The surface this binder covers is a patch of short strands and adjoining loops, rich in arginine and histidine, on an OB-fold nucleic acid binding domain-containing protein from Dermacoccus. The binder is an antibody Fv with a heavy and a light chain.

Target sequence: MNLVSSSTRTAAATGAASRTPERPFVPSLASEWIGEQAEHVRVPVEIVAITDMGHRIQRYLVRQIGTHNLLEWSSARRYGFRVGDRVKLSGRVQAHIRRDDVCITTLHECFNPLRMT

Starting Fv: VH: EVQLVESGGGLVQPGRSLRLSCTASGFTLSSYGMDWVRQAPGKGLEWVAEIMYFAGELHTEYAESVKGRFTISRDDSKSIVYLQMNSLRTEDTALYYCTRGSRLYHDGDTYYGMDVWGKGTTVTVSS VL: DIQMTQSPSSVSASVGDRVTITCRASQSVSDFLNWYQQKPGKAPKLLIYKANVLHSGVPSRFSGSGSGTDFTLTISSLQPEDFASYFCQQDRSDSLTFGGGTKVEME

Co-folded model of the target and the binder:
């Protein structure tokens, strides 16, 4: 098992999640939904999980920086993001969902996610 | 009742065009990816094209054998998926199925394969 | 494109037999592998998705296993209604591909 701890790789054949951190992310029950349906939001986030959805689609679970609030979006674009990256995310609130009792705000129409330095 | 009904097949000469329609009922078309799959007489299944809506964008993909000749589209208000087939060749002869594919963006994790299939519509390309 | 190779192309079997069908991908498809059953003159039906999850209403005698490049569909005790063709299909990539099919016929 040759996963490199605490780092992500952009190997052509594998998604960034195959370079998993030493410890899986555990969503917080303190997460609250943000915004209202159809609202445009621009939030600084940290990528906490990347899930391969097939069809070359990856789902990004992110945490709003400074909070426990979770957001999520999916994309077929090859950004090269890894878990731990901080990103300025712009998108429209699609839905307020619960996954395993954790509130998640899903976004769609996301564009130009910019890696923060 | 979830149903897919294909129409528009027929006999055409090589180089001509046909437009297939797939009428969907019993579900919200915009919530799913939709595919065309074909089967030549006595042969296996060949995926042709997919159209899905995710991330606020419409995405299409095509088998290499039809890329540049076929166009998949959808009209969600009429619950219809189309396949425009141009520059038809004899090897395009097949039964064409409309299928309901992956469910994206409802909670970001639903995938079910092609779980609904129509009865198909026959396209024969012959001199 | 990811090529999907099924074997055997056909198998003769009797009711009650265990039947195993294999599917091999030319490159990893992770667990994004589906199985379909098709009876003559009918549209295919989804049996298994995500390599090993039974679709609603599929009998428990059907099972799937594998990940990466090598996958198996097993029918633990063949029933008369199971004589059909079976297809694997990957959807890891944006260009979907089916295997060539396996015909299960009465011995």
């Amino acid at each position: 098992m040759n996963l490199v701890s605490s780092s992500t790789r952009t190997a052509a054949a594998t998604g960034a999640a195959s370079r998993t951190p030493e410890r899986p992310f555990v969503p917080s029950l303190a997460s609250e939904w943000i915004g209202e349906q159809a609202e445009h939001v621009r939030v600084p986030v940290e990528i906490v999980a990347i899930t391969d959805m097939g069809h070359r689609i990856q789902r990004y679970l992110v945490r709003q920086i400074g909070t426990h609030n979770l957001l999520e979006w999916s994309s077929a674009r090859r950004y090269g993001f890894r878990v731990g990256d901080r990103v300025k995310l712009s998108g429209r609130v699609q839905a307020h969902i619960r996954r395993d009792d954790v509130c998640i705000t899903t976004l769609h129409e996301c564009f130009n996610p910019l890696r923060m330095t | 009742e979830v149903q897919l009904v294909e129409s528009g097949g027929g006999l055409v000469q090589p180089g001509r065009s046909l437009r297939l329609s797939c009428t969907a009922s019993g579900f919200t078309l915009s919530s799913y990816g939709m595919d065309w799959v074909r089967q030549a007489p006595g042969k296996g299944l060949e995926w042709v094209a997919e159209i899905m809506y995710f991330a606020g964008e419409l995405h299409t993909e095509y088998a290499e054998s039809v890329k540049g000749r076929f166009t998949i589209s959808r009209d969600d208000s009429k619950s219809i998926v189309y396949l425009q087939m141009n520059s038809l060749r004899t090897e395009d002869t097949a039964l064409y199925y409309c299928t309901r594919g992956s469910r994206l963006y409802h909670d970001g994790d639903t995938y079910y394969g092609m779980d609904v299939w129509g009865k198909g519509t026959t396209v024969t390309v012959s001199s | 494109d990811i090529q999907m190779t099924q074997s055997p192309s056909s198998v003769s079997a009797s009711v009650g037999d265990r039947v195993t069908i294999t599917c091999r991908a030319s490159q990893s498809v992770s667990d994004f592998l589906n199985w379909y059953q098709q009876k003559p003159g009918k549209a295919p039906k989804l049996l298994i998705y995500k390599a090993n999850v039974l679709h609603s209403g599929v009998p428990s005698r059907f099972s799937g296993s594998g990940s990466g490049t090598d996958f198996t569909l097993t029918i633990s005790s063949l029933q008369p209604e199971d004589f059909a063709s079976y297809f694997c299909q990957q959807d890891r990539s944006d260009s979907l591909t089916f295997g060539g099919g396996t015909k299960v016929e009465m011995e």

Every structure and every effect on binding described here is computed, not measured. Numbering runs sequentially along each chain and follows no antibody scheme. Each candidate is built on the baseline, the best design so far, and compared with it.

Q: What does heavy Glu50Arg do in CDR-H2?

A: It is predicted to destabilize the complex. The mutation reverses a charge, but neither this candidate nor the starting Fv can be placed reliably on the target, so contacts cannot explain the result.

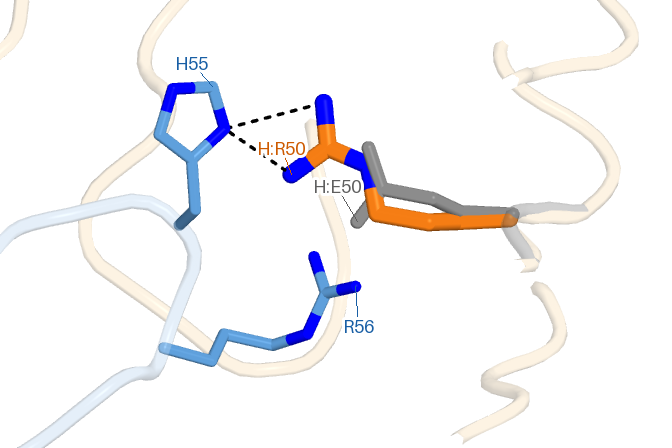
Heavy Glu50Arg near target His55 and Arg56, with the old binder laid onto the new pose, the old side chain gray, the new one orange and target residues blue. Dashes in these pictures mark polar contacts in a single prediction; only those that persist from model to model count as bonds in the text.

Q: What about heavy Glu50Gln?

A: Computed binding goes down, again without a dependable pose. Glutamine keeps roughly the shape of glutamate but lacks its charge, which suggests that the negative charge matters here.

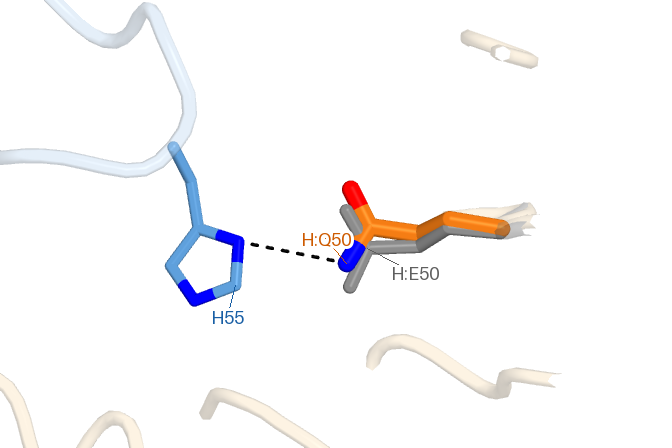
Heavy Glu50Gln near target His55, with the old binder laid onto the new pose.

Q: How do heavy Phe54Arg and heavy Asp109Ser fare together?

A: The pair is predicted to be deleterious. It adds a positive charge to CDR-H2 and removes a negative one from CDR-H3, which may suit a basic patch poorly, though there is no trustworthy pose to check.

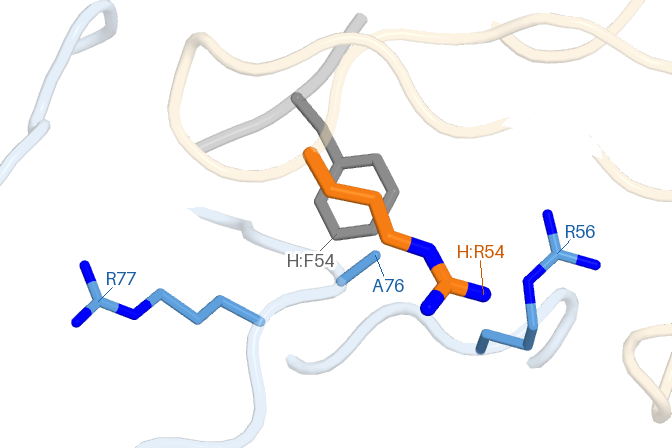
Heavy Phe54Arg near target Arg56, Ala76 and Arg77, with the old binder laid onto the new pose.

Q: What happens with heavy Ala55Asn plus light Ser93Gly?

A: Computed binding goes up, and both mutations enter the baseline. The Fv now takes a defined position. In CDR-H2, heavy Asn55 hydrogen-bonds to the backbone of target Ser74 and rests against target His108, while light Gly93 in CDR-L3 only grazes target Arg56. The amide offers a bond that alanine's methyl cannot, but either mutation could contribute.

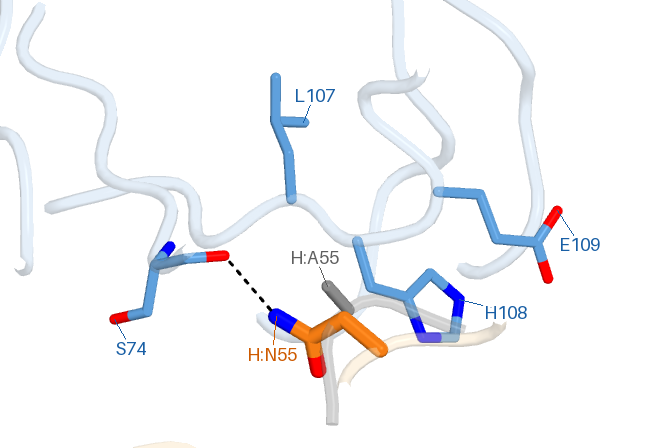
Heavy Ala55Asn with target Ser74, Leu107, His108 and Glu109.

Q: How does heavy Glu50Phe compare?

A: This candidate is less likely to bind, by the model. In the baseline, heavy Glu50 lies against target His55, hydrogen-bonds to it and forms a salt bridge with target Arg56. Phenylalanine can supply neither polar interaction, and the pose becomes uncertain. A need for the carboxylate would also fit the arginine and glutamine results.

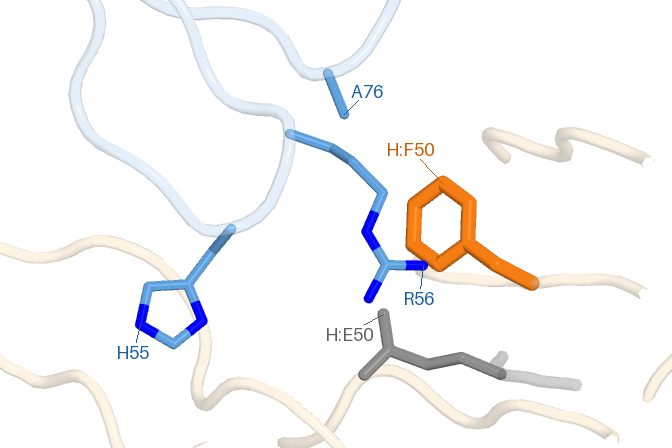
Heavy Glu50Phe with target His55, Arg56 and Ala76.

Q: What is the effect of light Phe32Leu in CDR-L1?

A: It is predicted to destabilize the complex. Light Phe32 lies against target Met53 and Gly54, and with leucine no reliable pose emerges. A flat ring probably covers the exposed backbone around a glycine better than a smaller, branched side chain does.

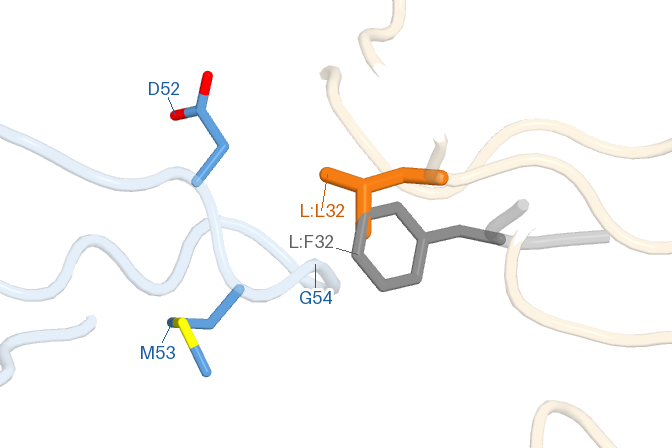
Light Phe32Leu with target Asp52, Met53 and Gly54.

Q: What comes of heavy Phe54Asn with heavy Tyr105Gln?

A: Computed binding rises sharply, and the pair is carried forward. Heavy Phe54 sat against target Ile57, Ser74 and Ser75. Asparagine touches target Ile57, Ser75 and Ala76, and hydrogen-bonds to the Ala76 backbone. Next door, heavy Asn55 trades its bond to the target Ser74 backbone for one to the Glu109 backbone, and settles against target Ser75 and Glu109. Heavy position 105 in CDR-H3 makes no lasting contact before or after, so its share is unclear.

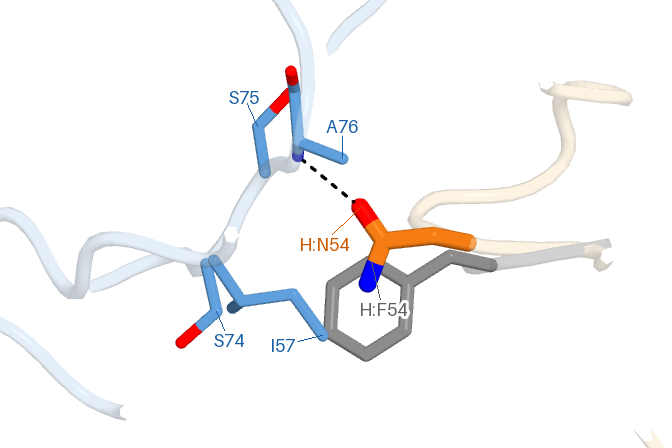
Heavy Phe54Asn with target Ile57, Ser74, Ser75 and Ala76.

Q: And heavy Glu50Leu combined with heavy Gly56Arg?

A: The combination is predicted to be strongly deleterious. Where heavy Gly56 only brushed target Glu109 and Phe111, arginine meets target His108 and forms a salt bridge with Glu109. Heavy Leu50, however, loses the bonds to target His55 and Arg56. The Fv shifts, and heavy Glu61 and light Asp94 pair with target Arg56 instead. These new salt bridges apparently cannot make up for the disturbed arrangement.

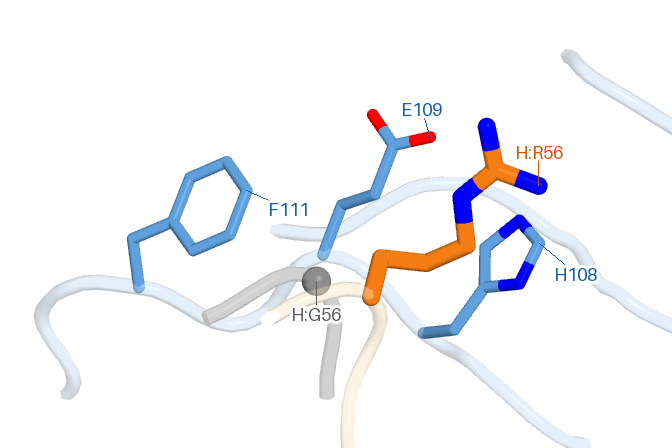
Heavy Gly56Arg with target His108, Glu109 and Phe111.

Q: Where do heavy Gly56Phe and heavy His59Val lead?

A: By the model, this candidate is far less likely to bind, and it has no settled pose. Heavy His59 had rested on target Ala76 and Arg77. Valine may fail to reach them, or a ring replacing glycine may crowd target Glu109 and Phe111; the two effects cannot be separated.

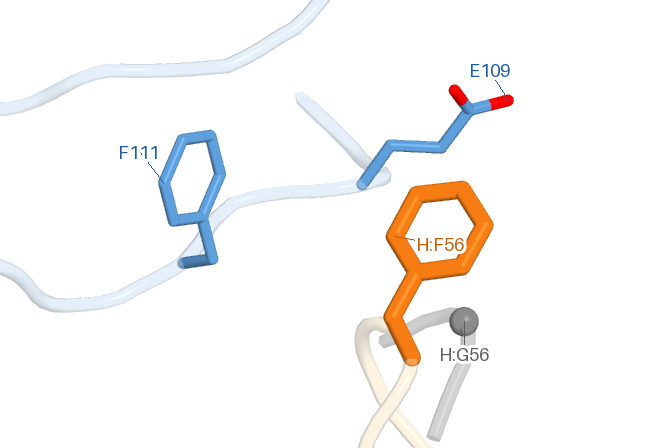
Heavy Gly56Phe with target Glu109 and Phe111.

Q: What do heavy Asn55Asp and light Phe32Met do?

A: Computed binding drops steeply. Heavy Asp55 keeps asparagine's hydrogen bonds to the backbone of target Glu109 and Cys110, but leans on target His108 instead of Ser75, Glu109 and Cys110. Light Met32 still covers target Met53 and Gly54 and adds Asp52. An acid placed near target Glu109 is a plausible cost, though methionine may contribute too.

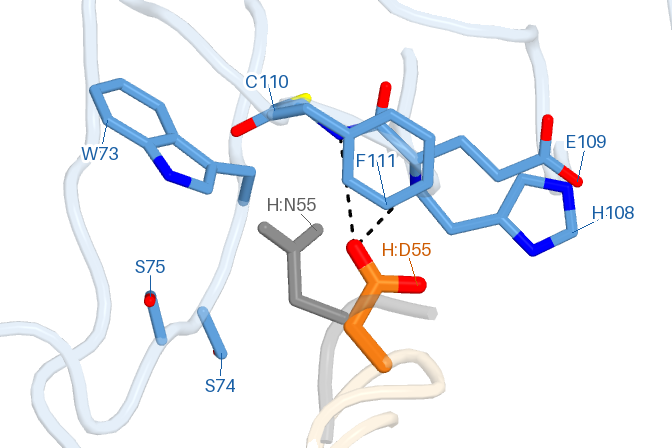
Heavy Asn55Asp with target Ser75, His108, Glu109 and Cys110.

Q: What if heavy Asn54Phe puts the ring back?

A: The reversal is predicted to destabilize the complex. The hydrogen bond to the target Ala76 backbone disappears, and heavy Asn55 swings from the backbone of target Glu109 back to Ser74. Because heavy Gln105 stays, this isolates a contribution from heavy Asn54, which seems both to bond to the target and to position its neighbor.

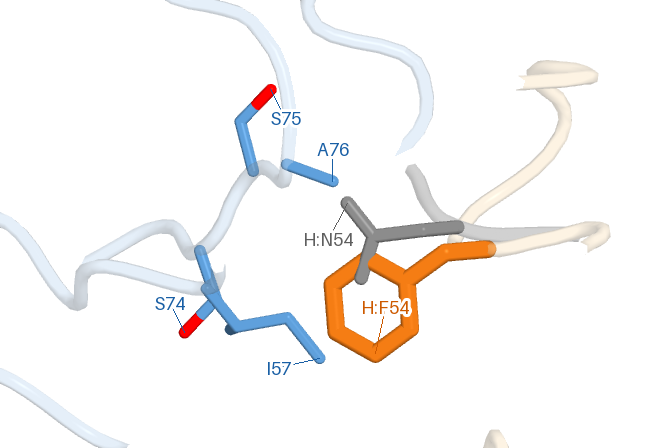
Heavy Asn54Phe with target Ile57, Ser74, Ser75 and Ala76.

Q: How about heavy Asn54Ser with heavy Asn55His?

A: Together they are predicted to be highly deleterious. The pose moves, and heavy Ser54 only skims the target, without the bond to Ala76. Heavy His55 bonds to the backbone of target Ser74 and, through its own main chain, to Glu109, but loses target Cys110. Serine may be too short and histidine too bulky to stand in for the amides.

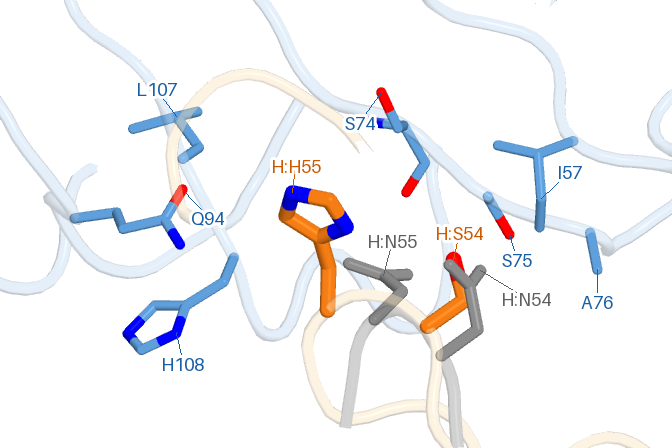
Heavy Asn54Ser and Asn55His with target Ile57, Ser74, Ser75, Ala76 and His108.

Q: What follows from heavy Asn55Asp plus light Arg92Ser?

A: A large fall in computed binding. Heavy Asp55 holds the backbone of target Glu109 but lets go of Cys110. In CDR-L3, light Arg92 had formed a salt bridge with target Asp52, which serine hardly reaches. Either loss could matter.

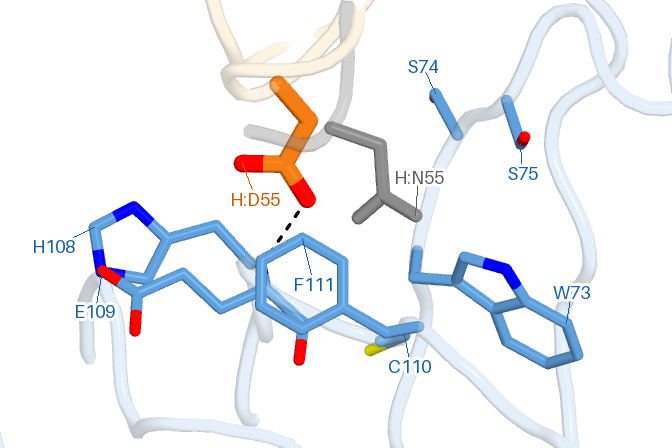
Heavy Asn55Asp with target Ser75, His108, Glu109 and Cys110.

Q: How does heavy Asn54Phe fare alongside heavy Tyr111Trp?

A: The candidate is less likely to bind, by the model. In CDR-H3, heavy Trp111 touches and hydrogen-bonds to target His55, where tyrosine had no persistent contact. But heavy Phe54 gives up the backbone bond to target Ala76, and heavy Asn55 loses its bond to target Cys110. Whatever tryptophan adds appears too little to compensate.

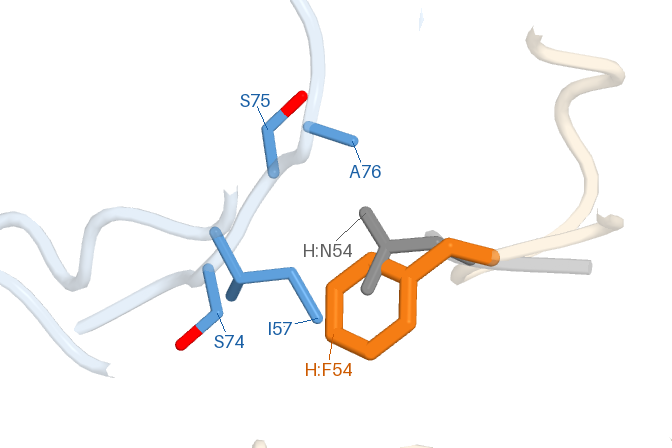
Heavy Asn54Phe with target Ile57, Ser74, Ser75 and Ala76.

Q: What does heavy Asn55Asp do alone?

A: It is predicted to destabilize the complex severely. The backbone bonds to target Glu109 and Cys110 survive, yet the Fv shifts: heavy Glu50 loses its salt bridge to target Arg56, and heavy Asn54 no longer rests on target Ala76. Repulsion from target Glu109, or the cost of burying a charge, would fit every candidate carrying this aspartate.

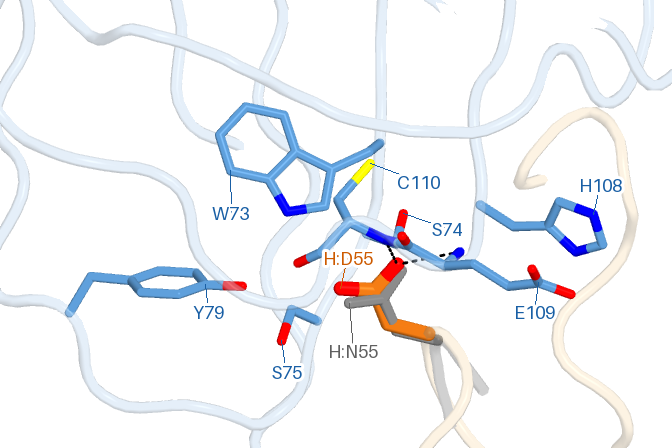
Heavy Asn55Asp with target Ser74, Ser75, His108, Glu109 and Cys110.

Q: What is the effect of heavy Gly101Val in CDR-H3?

A: It is predicted to be beneficial and joins the baseline. Glycine had no consistent target contact, and valine only brushes target His55, so contacts explain little. Valine may stiffen the loop.

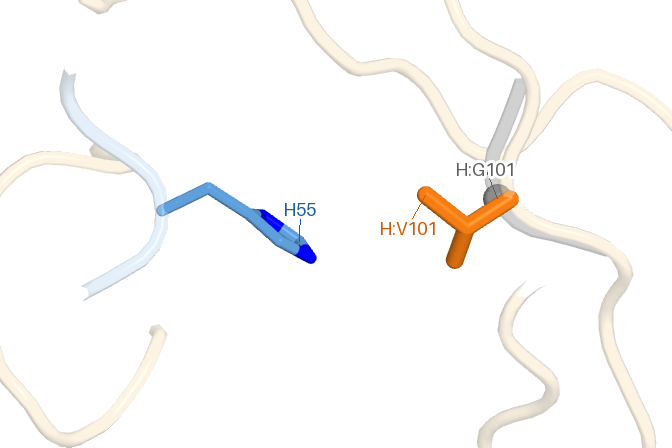
Heavy Gly101Val with target His55.

The best design overall carries heavy Phe54Asn, Ala55Asn, Gly101Val and Tyr105Gln, plus light Ser93Gly. By the model it is far more likely to bind than the start, and its interface is predicted with moderate confidence.

Final Fv: VH: EVQLVESGGGLVQPGRSLRLSCTASGFTLSSYGMDWVRQAPGKGLEWVAEIMYNNGELHTEYAESVKGRFTISRDDSKSIVYLQMNSLRTEDTALYYCTRVSRLQHDGDTYYGMDVWGKGTTVTVSS VL: DIQMTQSPSSVSASVGDRVTITCRASQSVSDFLNWYQQKPGKAPKLLIYKANVLHSGVPSRFSGSGSGTDFTLTISSLQPEDFASYFCQQDRGDSLTFGGGTKVEME

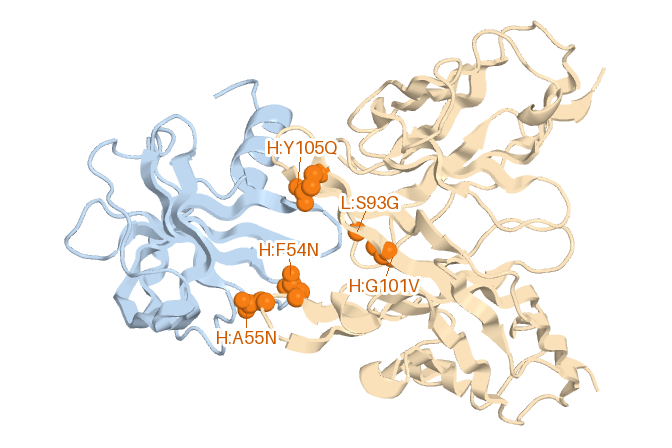
The whole final complex, with the target pale blue, the binder pale orange and side chains that differ from the start as orange spheres.

The predictions favor a polar CDR-H2 as the core of the interface. Heavy position 50 needs glutamate for target His55 and Arg56. Heavy positions 54 and 55 do best with asparagines, compact neutral amides that bond to the target backbone at Ala76, Glu109 and Cys110. Phenylalanine is preferred at light 32, over target Met53 and Gly54, and valine outranks glycine at heavy 101.

Around this core, heavy Tyr112 and light Asp91 also contact target His55, while heavy Glu57, light Arg92 and light Asp94 pair with target Arg77, Asp52 and Arg78, respectively. Heavy Gly56, heavy His59 and light Arg92 look worth keeping, though each was changed only alongside another mutation. The predictions argue against removing the acid at heavy 50, adding one at heavy 55, placing a bulky ring at heavy 54, or gaining new contacts at the expense of these central bonds.